Client: This site mixes aromatic side chains on β-strands with loops rich in positive charge, so a partner has to deal with greasy surface, backbone hydrogen-bonding groups and charges together. The target is a bacterial YdhG-like domain-containing protein, and the design is a 77-residue minibinder.

Target sequence: MVQKIQENNADVRSFLSEFKNEERYQDLLDIMAIMSDVSGEPAKLWGKQMIGFGSYNYKNKTTEGTWFLTGFSPRKKDISLYIIAGFENNPELLEKLGKHKTGKSCLYINRLSDIDVDVLKTLVSKSITTTKQKHS

Starting binder sequence: SLHSVNGARSSSKDPKIDKAYGLFMRVMAKPDSEITPEEIREAIRELEKYSEEELAPNAPGLKEILIELLRDVLASQ

The predicted pose of the binder on its target:
């Protein structure tokens, strides 16, 4: 029996509804739409609070598993955007992005209005392509 | 995919790395009200013992993401 996509969306929508009274609620919905559109994948809830799109398998000498191609998480202080391929190959995109902080594969923003959405789409798209190529 | 809704999946042939992932999965499987700060700190310490390359060389930033999630749970305590 095939699991209905609506039930998966209900889990993500139920989680996001916890933020419906926050000013950033529309930002979370917009990020979900952006990542779904760029990845061509539906949103899925990973763990407690990660919203992931797509998946890939990885394997090395000591570990193997499955991870999402891209995703995001509403945090108390900010919104984490998961750009799995990182930023080393695209430093000029970060310069154009707007207000943000980075880790190795995490992009941290306060509000979607602080950044250029077209640049974000490019970062997400390039990260997905690179990640698929590395793990094909 | 229904299996993706319930969390990250990983397996390891190294018993020490298995402990780190096990502690992480244990914290993430519980409601926040049932988790102690000590459990969270232990999971962070175990993950911090290993480099990105040791944990998941083909999933760059995975260590950072896991620790970020644990710190978020700790802050909610």

Consultant: All structures and changes in binding discussed here are computed predictions, and none is confirmed by measurement. In the starting model, the binder's third helix lays L62 and I65 against target W67, while its E68 and D72 form salt bridges with target R75. Each variant is compared with the parent sequence, meaning the best design up to that point.

Client: What does A56V do, in a binder loop?

Consultant: Predicted affinity is about the same. Alanine has no consistent partner, whereas valine rests on target Y58. Elsewhere, binder E52 gains a salt bridge with target K104 and binder P60 leaves target I84. These changes may offset each other, and alanine stays.

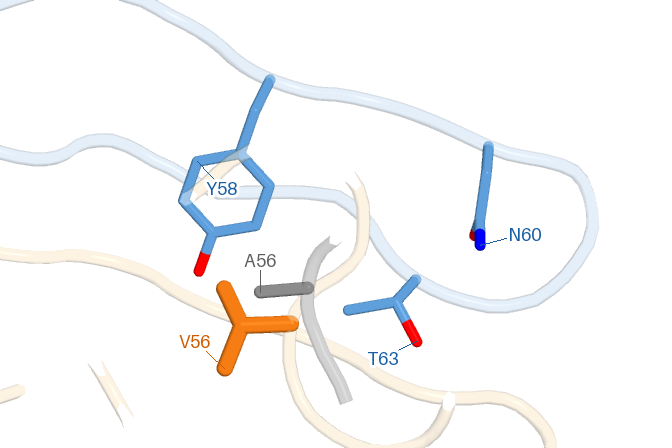
A56V beside target Y58, N60 and T63, with the old side chain gray, the new one orange and target residues blue. In every panel, a dashed line is a polar contact in that particular model; a bond that most other predictions lack is treated as absent in the text.

Client: And I65R, in the third helix?

Consultant: It is predicted to diminish binding. Isoleucine lies against target W67 and Y82, but the arginine variant cannot be placed reliably, so its contacts are unknown. Plausibly, a charged group is costly to bury against those aromatic rings. The parent sequence keeps I65.

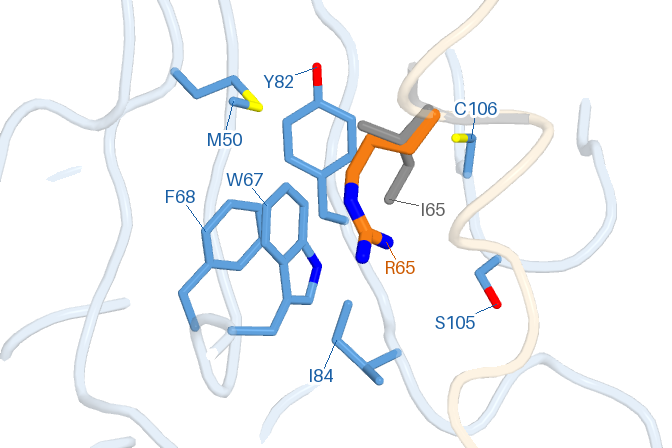
I65R overlaid on the parent's pose, near target M50, W67, Y82 and I84.

Client: How does I17L fare in the first helix?

Consultant: Expected affinity is essentially unchanged. Isoleucine makes no lasting target contact, and leucine only grazes target T62 and T63, although binder N6 picks up target W46. Exchanging similar hydrophobic side chains at the margin seems to matter little, so I17 remains.

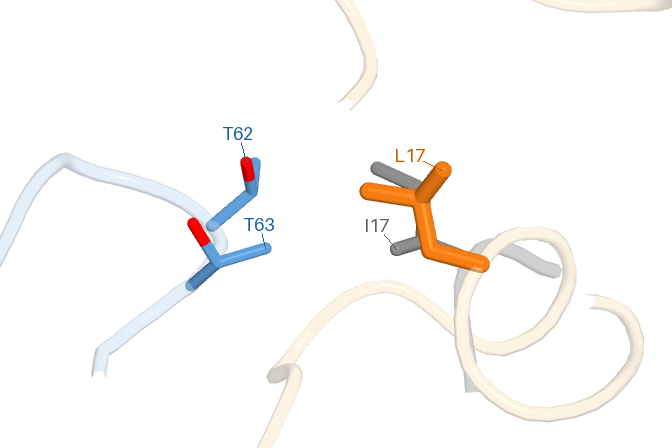
I17L with target T62 and T63.

Client: What about A8I, on the second strand?

Consultant: This substitution is predicted to stabilize the complex. Alanine has no regular contact, while isoleucine reaches target M50 and W67. Binder N6 and S12 also gain hydrogen bonds to target G47 and T63, respectively, though binder E68 loses its bond to target S80. A β-branched side chain suits a strand, and this one probably covers hydrophobic surface that a methyl group leaves open. A8I joins the parent sequence.

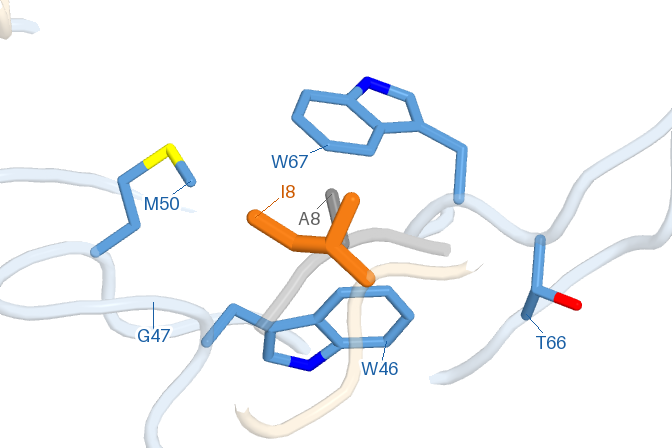
A8I among target W46, M50 and W67.

Client: On the same strand, what happens with S10L?

Consultant: No real change in binding is predicted. Leucine, like serine, merely skims target Y58, E64 and G65, so the added hydrophobic surface apparently goes unused. Binder S12 and E52 lose their bonds to target T63 and K104 without evident cost. Serine is retained.

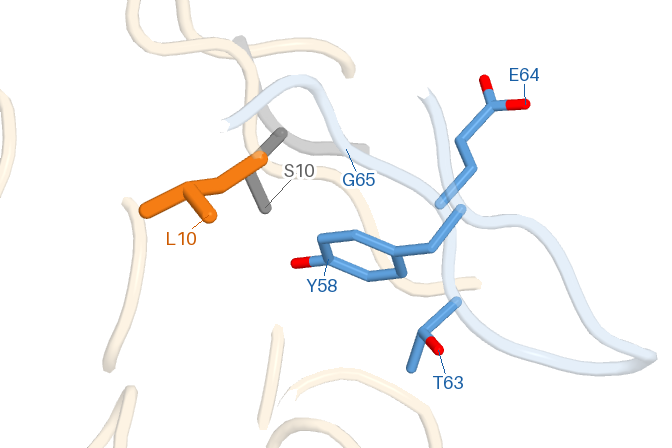
S10L near target Y58, E64 and G65.

Client: And its neighbor, S11V?

Consultant: Predicted affinity holds level. Both residues form a backbone hydrogen bond with target E64, and valine adds some packing against it. Strand pairing uses main-chain atoms, which may explain why either side chain serves. The substitution is not carried forward.

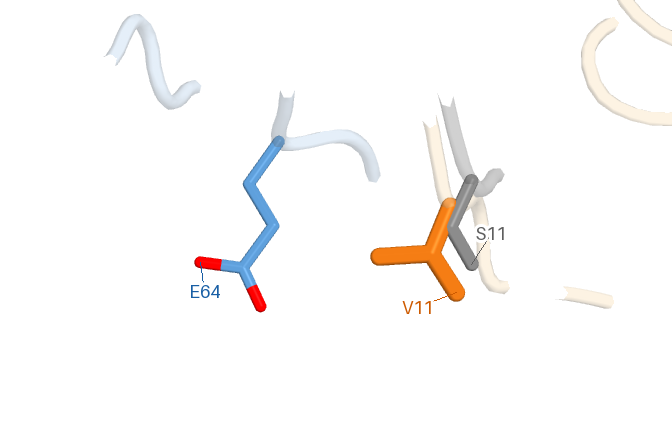
S11V next to target E64.

Client: What is the effect of A59N, in the loop before the third helix?

Consultant: It is expected to enhance affinity. Alanine sits against target Y58, whereas asparagine lies against target Y56 and hydrogen-bonds to it. Tyrosine offers a hydroxyl as well as a ring, and a compact, neutral amide seems well matched to it, even though binder N58 stops packing against target H135. The parent sequence now carries A8I/A59N.

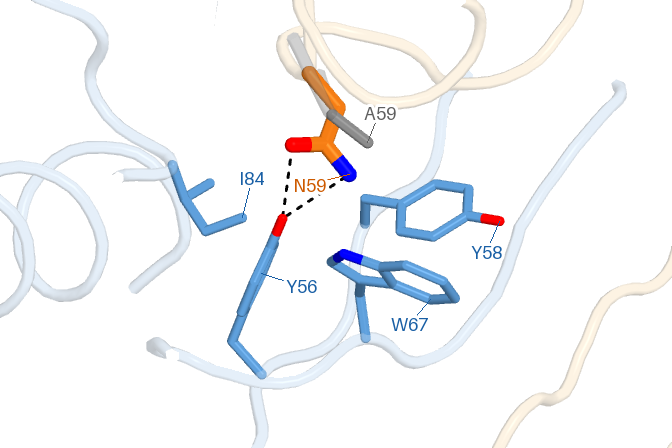
A59N with target Y56, Y58, W67 and I84.

Client: How about G61H, in that same loop?

Consultant: Predicted affinity is far lower. Glycine only brushes target K104 and S105. Histidine presses against both and against target G86, and it hydrogen-bonds to the backbone of target I84. Those added contacts do not explain the loss. The ring may crowd the site, or the loop may need a backbone shape that glycine adopts more easily. G61 stays.

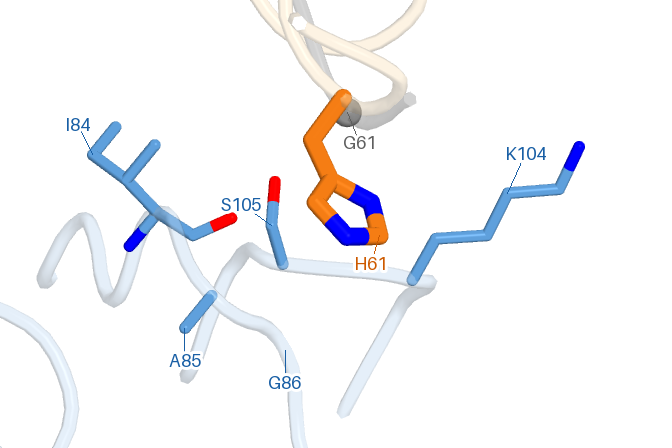
G61H amid target I84, G86, K104 and S105.

Client: What does V27L do in the first helix?

Consultant: It is predicted to leave binding much as it is. Either side chain has only a fleeting encounter with target K48, so the extra carbon appears to find nothing to cover. Binder L66 loses contact with target W67, with no clear consequence. Valine is kept.

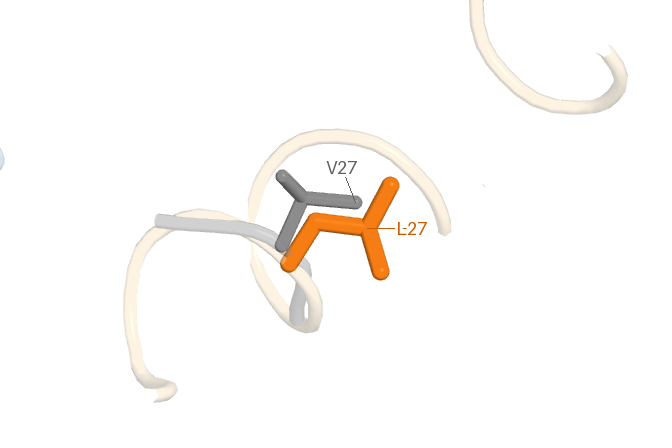
V27L, with no target residue near enough to be drawn.

Client: And L69A, in the third helix?

Consultant: This one is predicted to boost binding. Leucine contacts target Q49 and M50, and alanine keeps only M50. Meanwhile, binder M28 and I35 settle against target G47 and K48, although binder N6 loses its main-chain pairing with G47. Removing bulk may let the neighboring surfaces fit together more closely. The parent sequence becomes A8I/A59N/L69A.

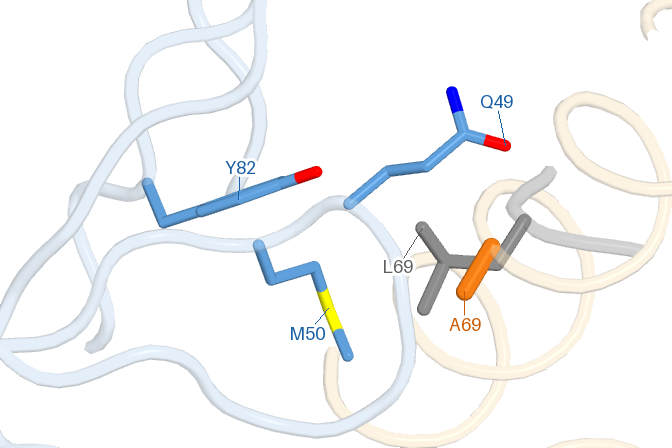
L69A facing target Q49, M50 and Y82.

Client: What about G7Y, in the loop before the second strand?

Consultant: Predicted affinity is higher. Glycine makes only glancing contacts, while tyrosine lies against target K44 and W46. An aromatic ring can cover both a tryptophan and the hydrocarbon stem of a lysine. That probably outweighs the contacts binder E68 gives up with target R75, S80 and Y82. G7Y is added to the parent sequence.

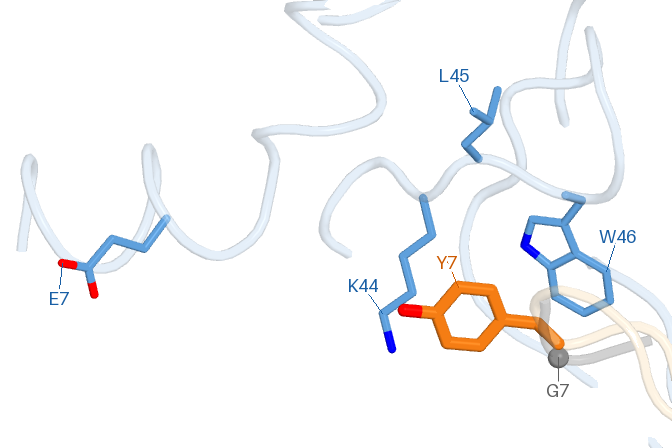
G7Y alongside target K44, L45 and W46.

Client: How does the loop substitution I35V compare?

Consultant: It is expected to reduce affinity. In this comparison both residues scarcely reach target K48, so the contacts offer no explanation. The lost carbon might support the binder's own packing, but that is conjecture. Isoleucine remains.

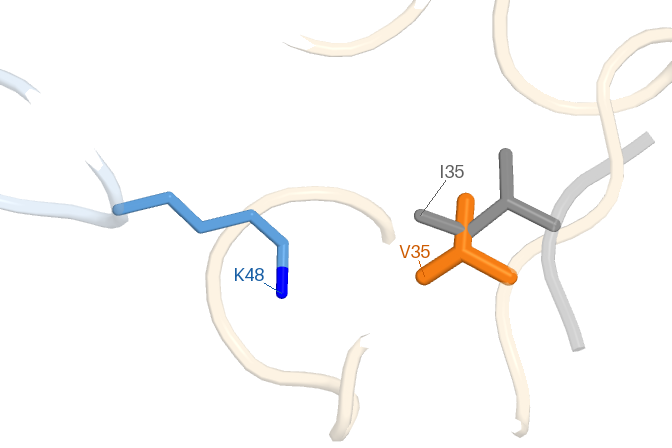
I35V near target K48.

Client: Returning to the third helix, what does A69M do?

Consultant: It is predicted to destabilize the complex severely. Methionine keeps alanine's contact with target M50 and extends to target W67. Binder R9 gains a hydrogen bond to target T66, while binder S12 loses its bond to target T63. Since both leucine and methionine rank below alanine, space here is probably tight. A69 is kept.

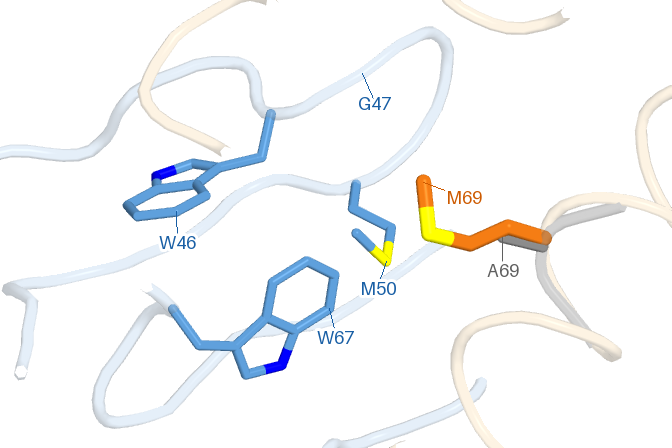
A69M with target W46, G47, M50 and W67.

Client: And N59L, in the loop leading into that helix?

Consultant: Predicted affinity is lower. Leucine touches target Y56, Y58 and H135 but cannot make asparagine's hydrogen bond to Y56. Other contacts shift too, with binder S10 bonding to target Y58 and binder S12 leaving target T63. Broader hydrophobic contact apparently fails to replace the amide's polar fit, so N59 stays.

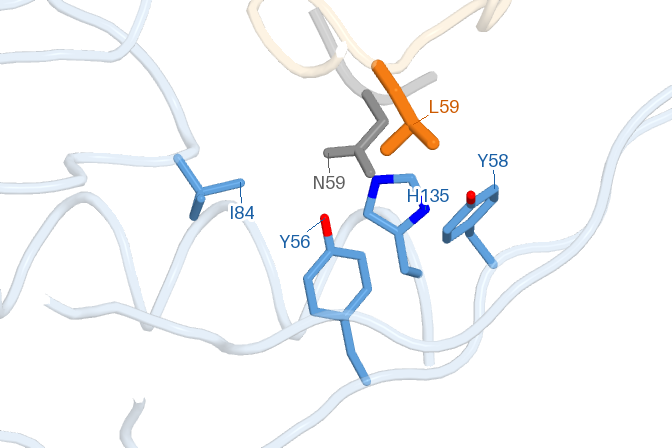
N59L among target Y56, Y58, I84 and H135.

Client: What happens with S10F on the second strand?

Consultant: The complex is predicted to be about as stable as before. Phenylalanine packs against target Y58 and W67, where serine hardly engages the surface. Binder E68 gains a hydrogen bond to target Y108, and binder S12 loses its bond to target T63. With leucine also neutral, this position looks tolerant, and serine remains.

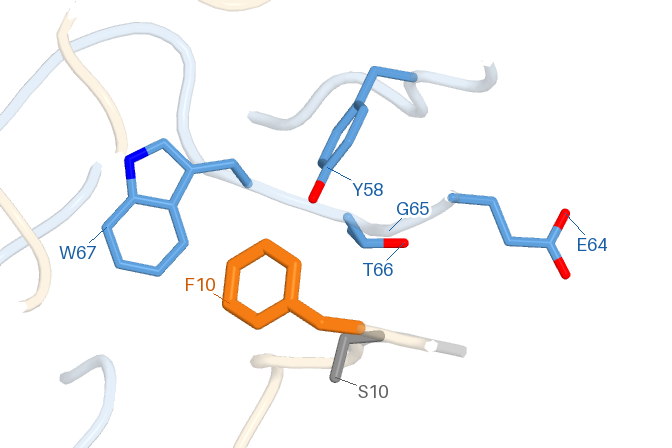
S10F beside target Y58, G65 and W67.

Client: How does the loop respond to N59K?

Consultant: Lysine is predicted to diminish binding sharply. Like asparagine, it contacts and hydrogen-bonds to target Y56, so that bond alone cannot account for the preference. Its length or positive charge may be the difficulty. Contacts also rearrange elsewhere: some hydrogen bonds form, but binder N6 and S12 lose theirs to target G47 and T63. The parent sequence keeps asparagine.

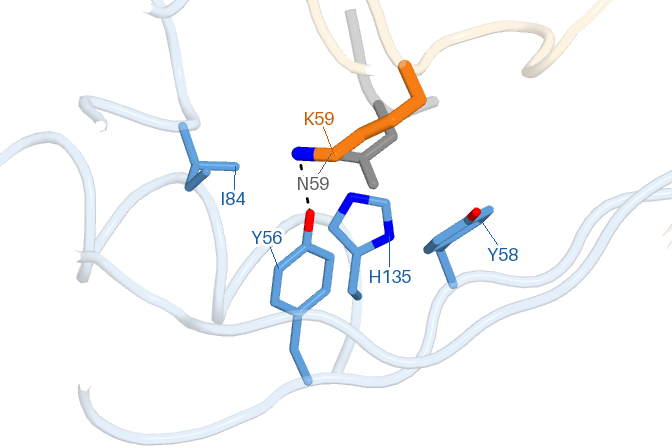
N59K with target Y56, Y58, I84 and H135.

Client: What about S76T, at the tip of the third helix?

Consultant: It is predicted to destabilize the complex. Serine lightly touches target Q49 and K76, and threonine only Q49, while binder E68 gains contacts with target R75, S80 and Y82. The interface gives no clear cause, although β-branched residues are often less comfortable in helices. S76 is retained.

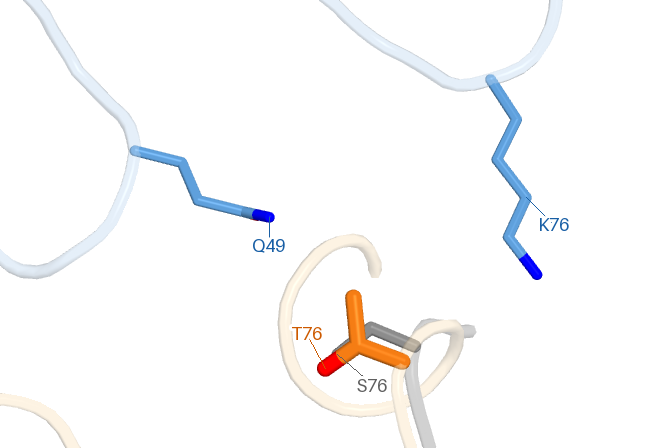
S76T near target Q49 and K76.

Client: And P31D, in the loop after the first helix?

Consultant: Expected affinity is lower. Aspartate, like proline, only grazes target K48 and forms no salt bridge with it, and binder N6 loses a hydrogen bond to target G47. Proline's rigidity may help position binder K30 and D32, which do engage K48. Proline stays.

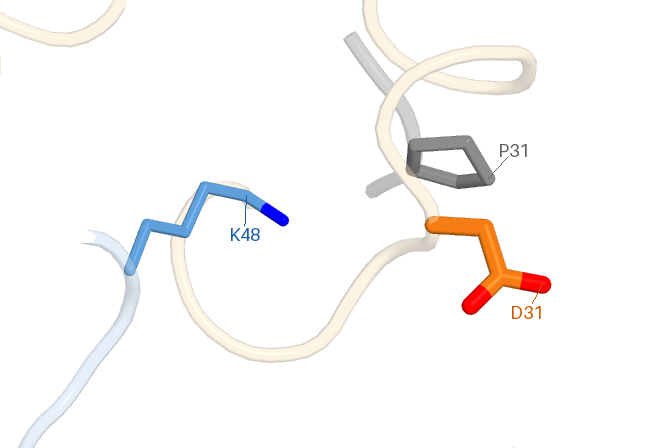
P31D beside target K48.

Client: What does R9Y do on the second strand?

Consultant: It is expected to reduce affinity greatly. The backbone hydrogen bond to target T66 survives, but arginine's packing against T66 gives way to tyrosine contacts with target V2, K4, E64 and G65. Binder N6, Y7 and A75 lose interactions with target G47, K44 and K76, respectively, though binder S10 gains a bond to target Y58. Accommodating the ring may disturb the wider interface. R9 is kept.

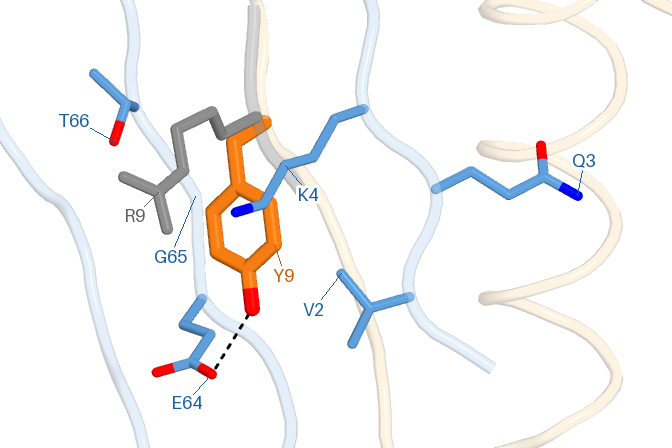
R9Y among target V2, K4, E64, G65 and T66.

Client: Which design ranks best overall?

Consultant: It is G7Y/A8I/A59N/L69A. Its predicted affinity is far higher than that of the starting design, and its interface is modelled with confidence.

Final binder sequence: SLHSVNYIRSSSKDPKIDKAYGLFMRVMAKPDSEITPEEIREAIRELEKYSEEELAPNNPGLKEILIEALRDVLASQ

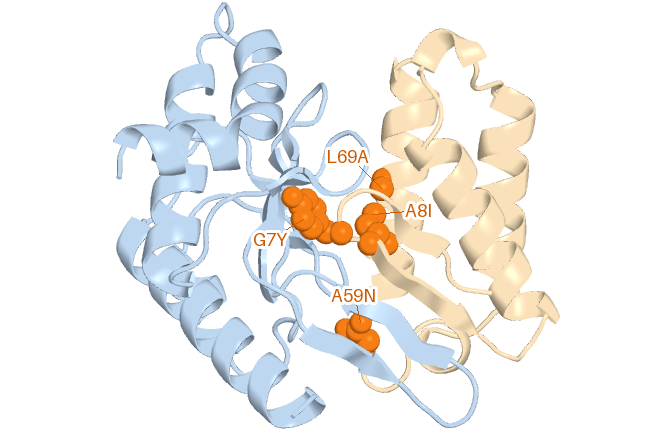
The whole complex, with the target pale blue, the binder pale orange and the G7Y/A8I/A59N/L69A side chains as orange spheres.

Client: What does this target want from a binder?

Consultant: The predictions favor a hydrophobic center with carefully sized side chains. On the binder, that means an aromatic ring at position 7 against target K44 and W46, and a branched aliphatic residue at 8 against target W46 and W67. Binder L62, I65 and L66 also cover W67, while position 69 does best with a small alanine facing target M50.

Around that center, the favored design is polar. Binder R9, S11 and K13 pair through their backbones with target T66, E64 and T62, and a short, neutral amide at binder position 59 meets target Y56. Binder E64 hydrogen-bonds to the backbone of target K104 through C106. Acidic residues answer the positive charges, with binder D32 at target K48, binder E52 at target K104, and binder E68 and D72 at target R75, although no variant tests those pairs directly.

The predictions argue against a charge at binder position 65, bulk at 61 or 69, leucine or lysine at 59, and tyrosine at 9. They also favor keeping binder P31, I35 and S76, despite their faint contacts. Extra contact alone is a poor guide here, since the favored side chains appear to be those that match both the chemistry and the available space.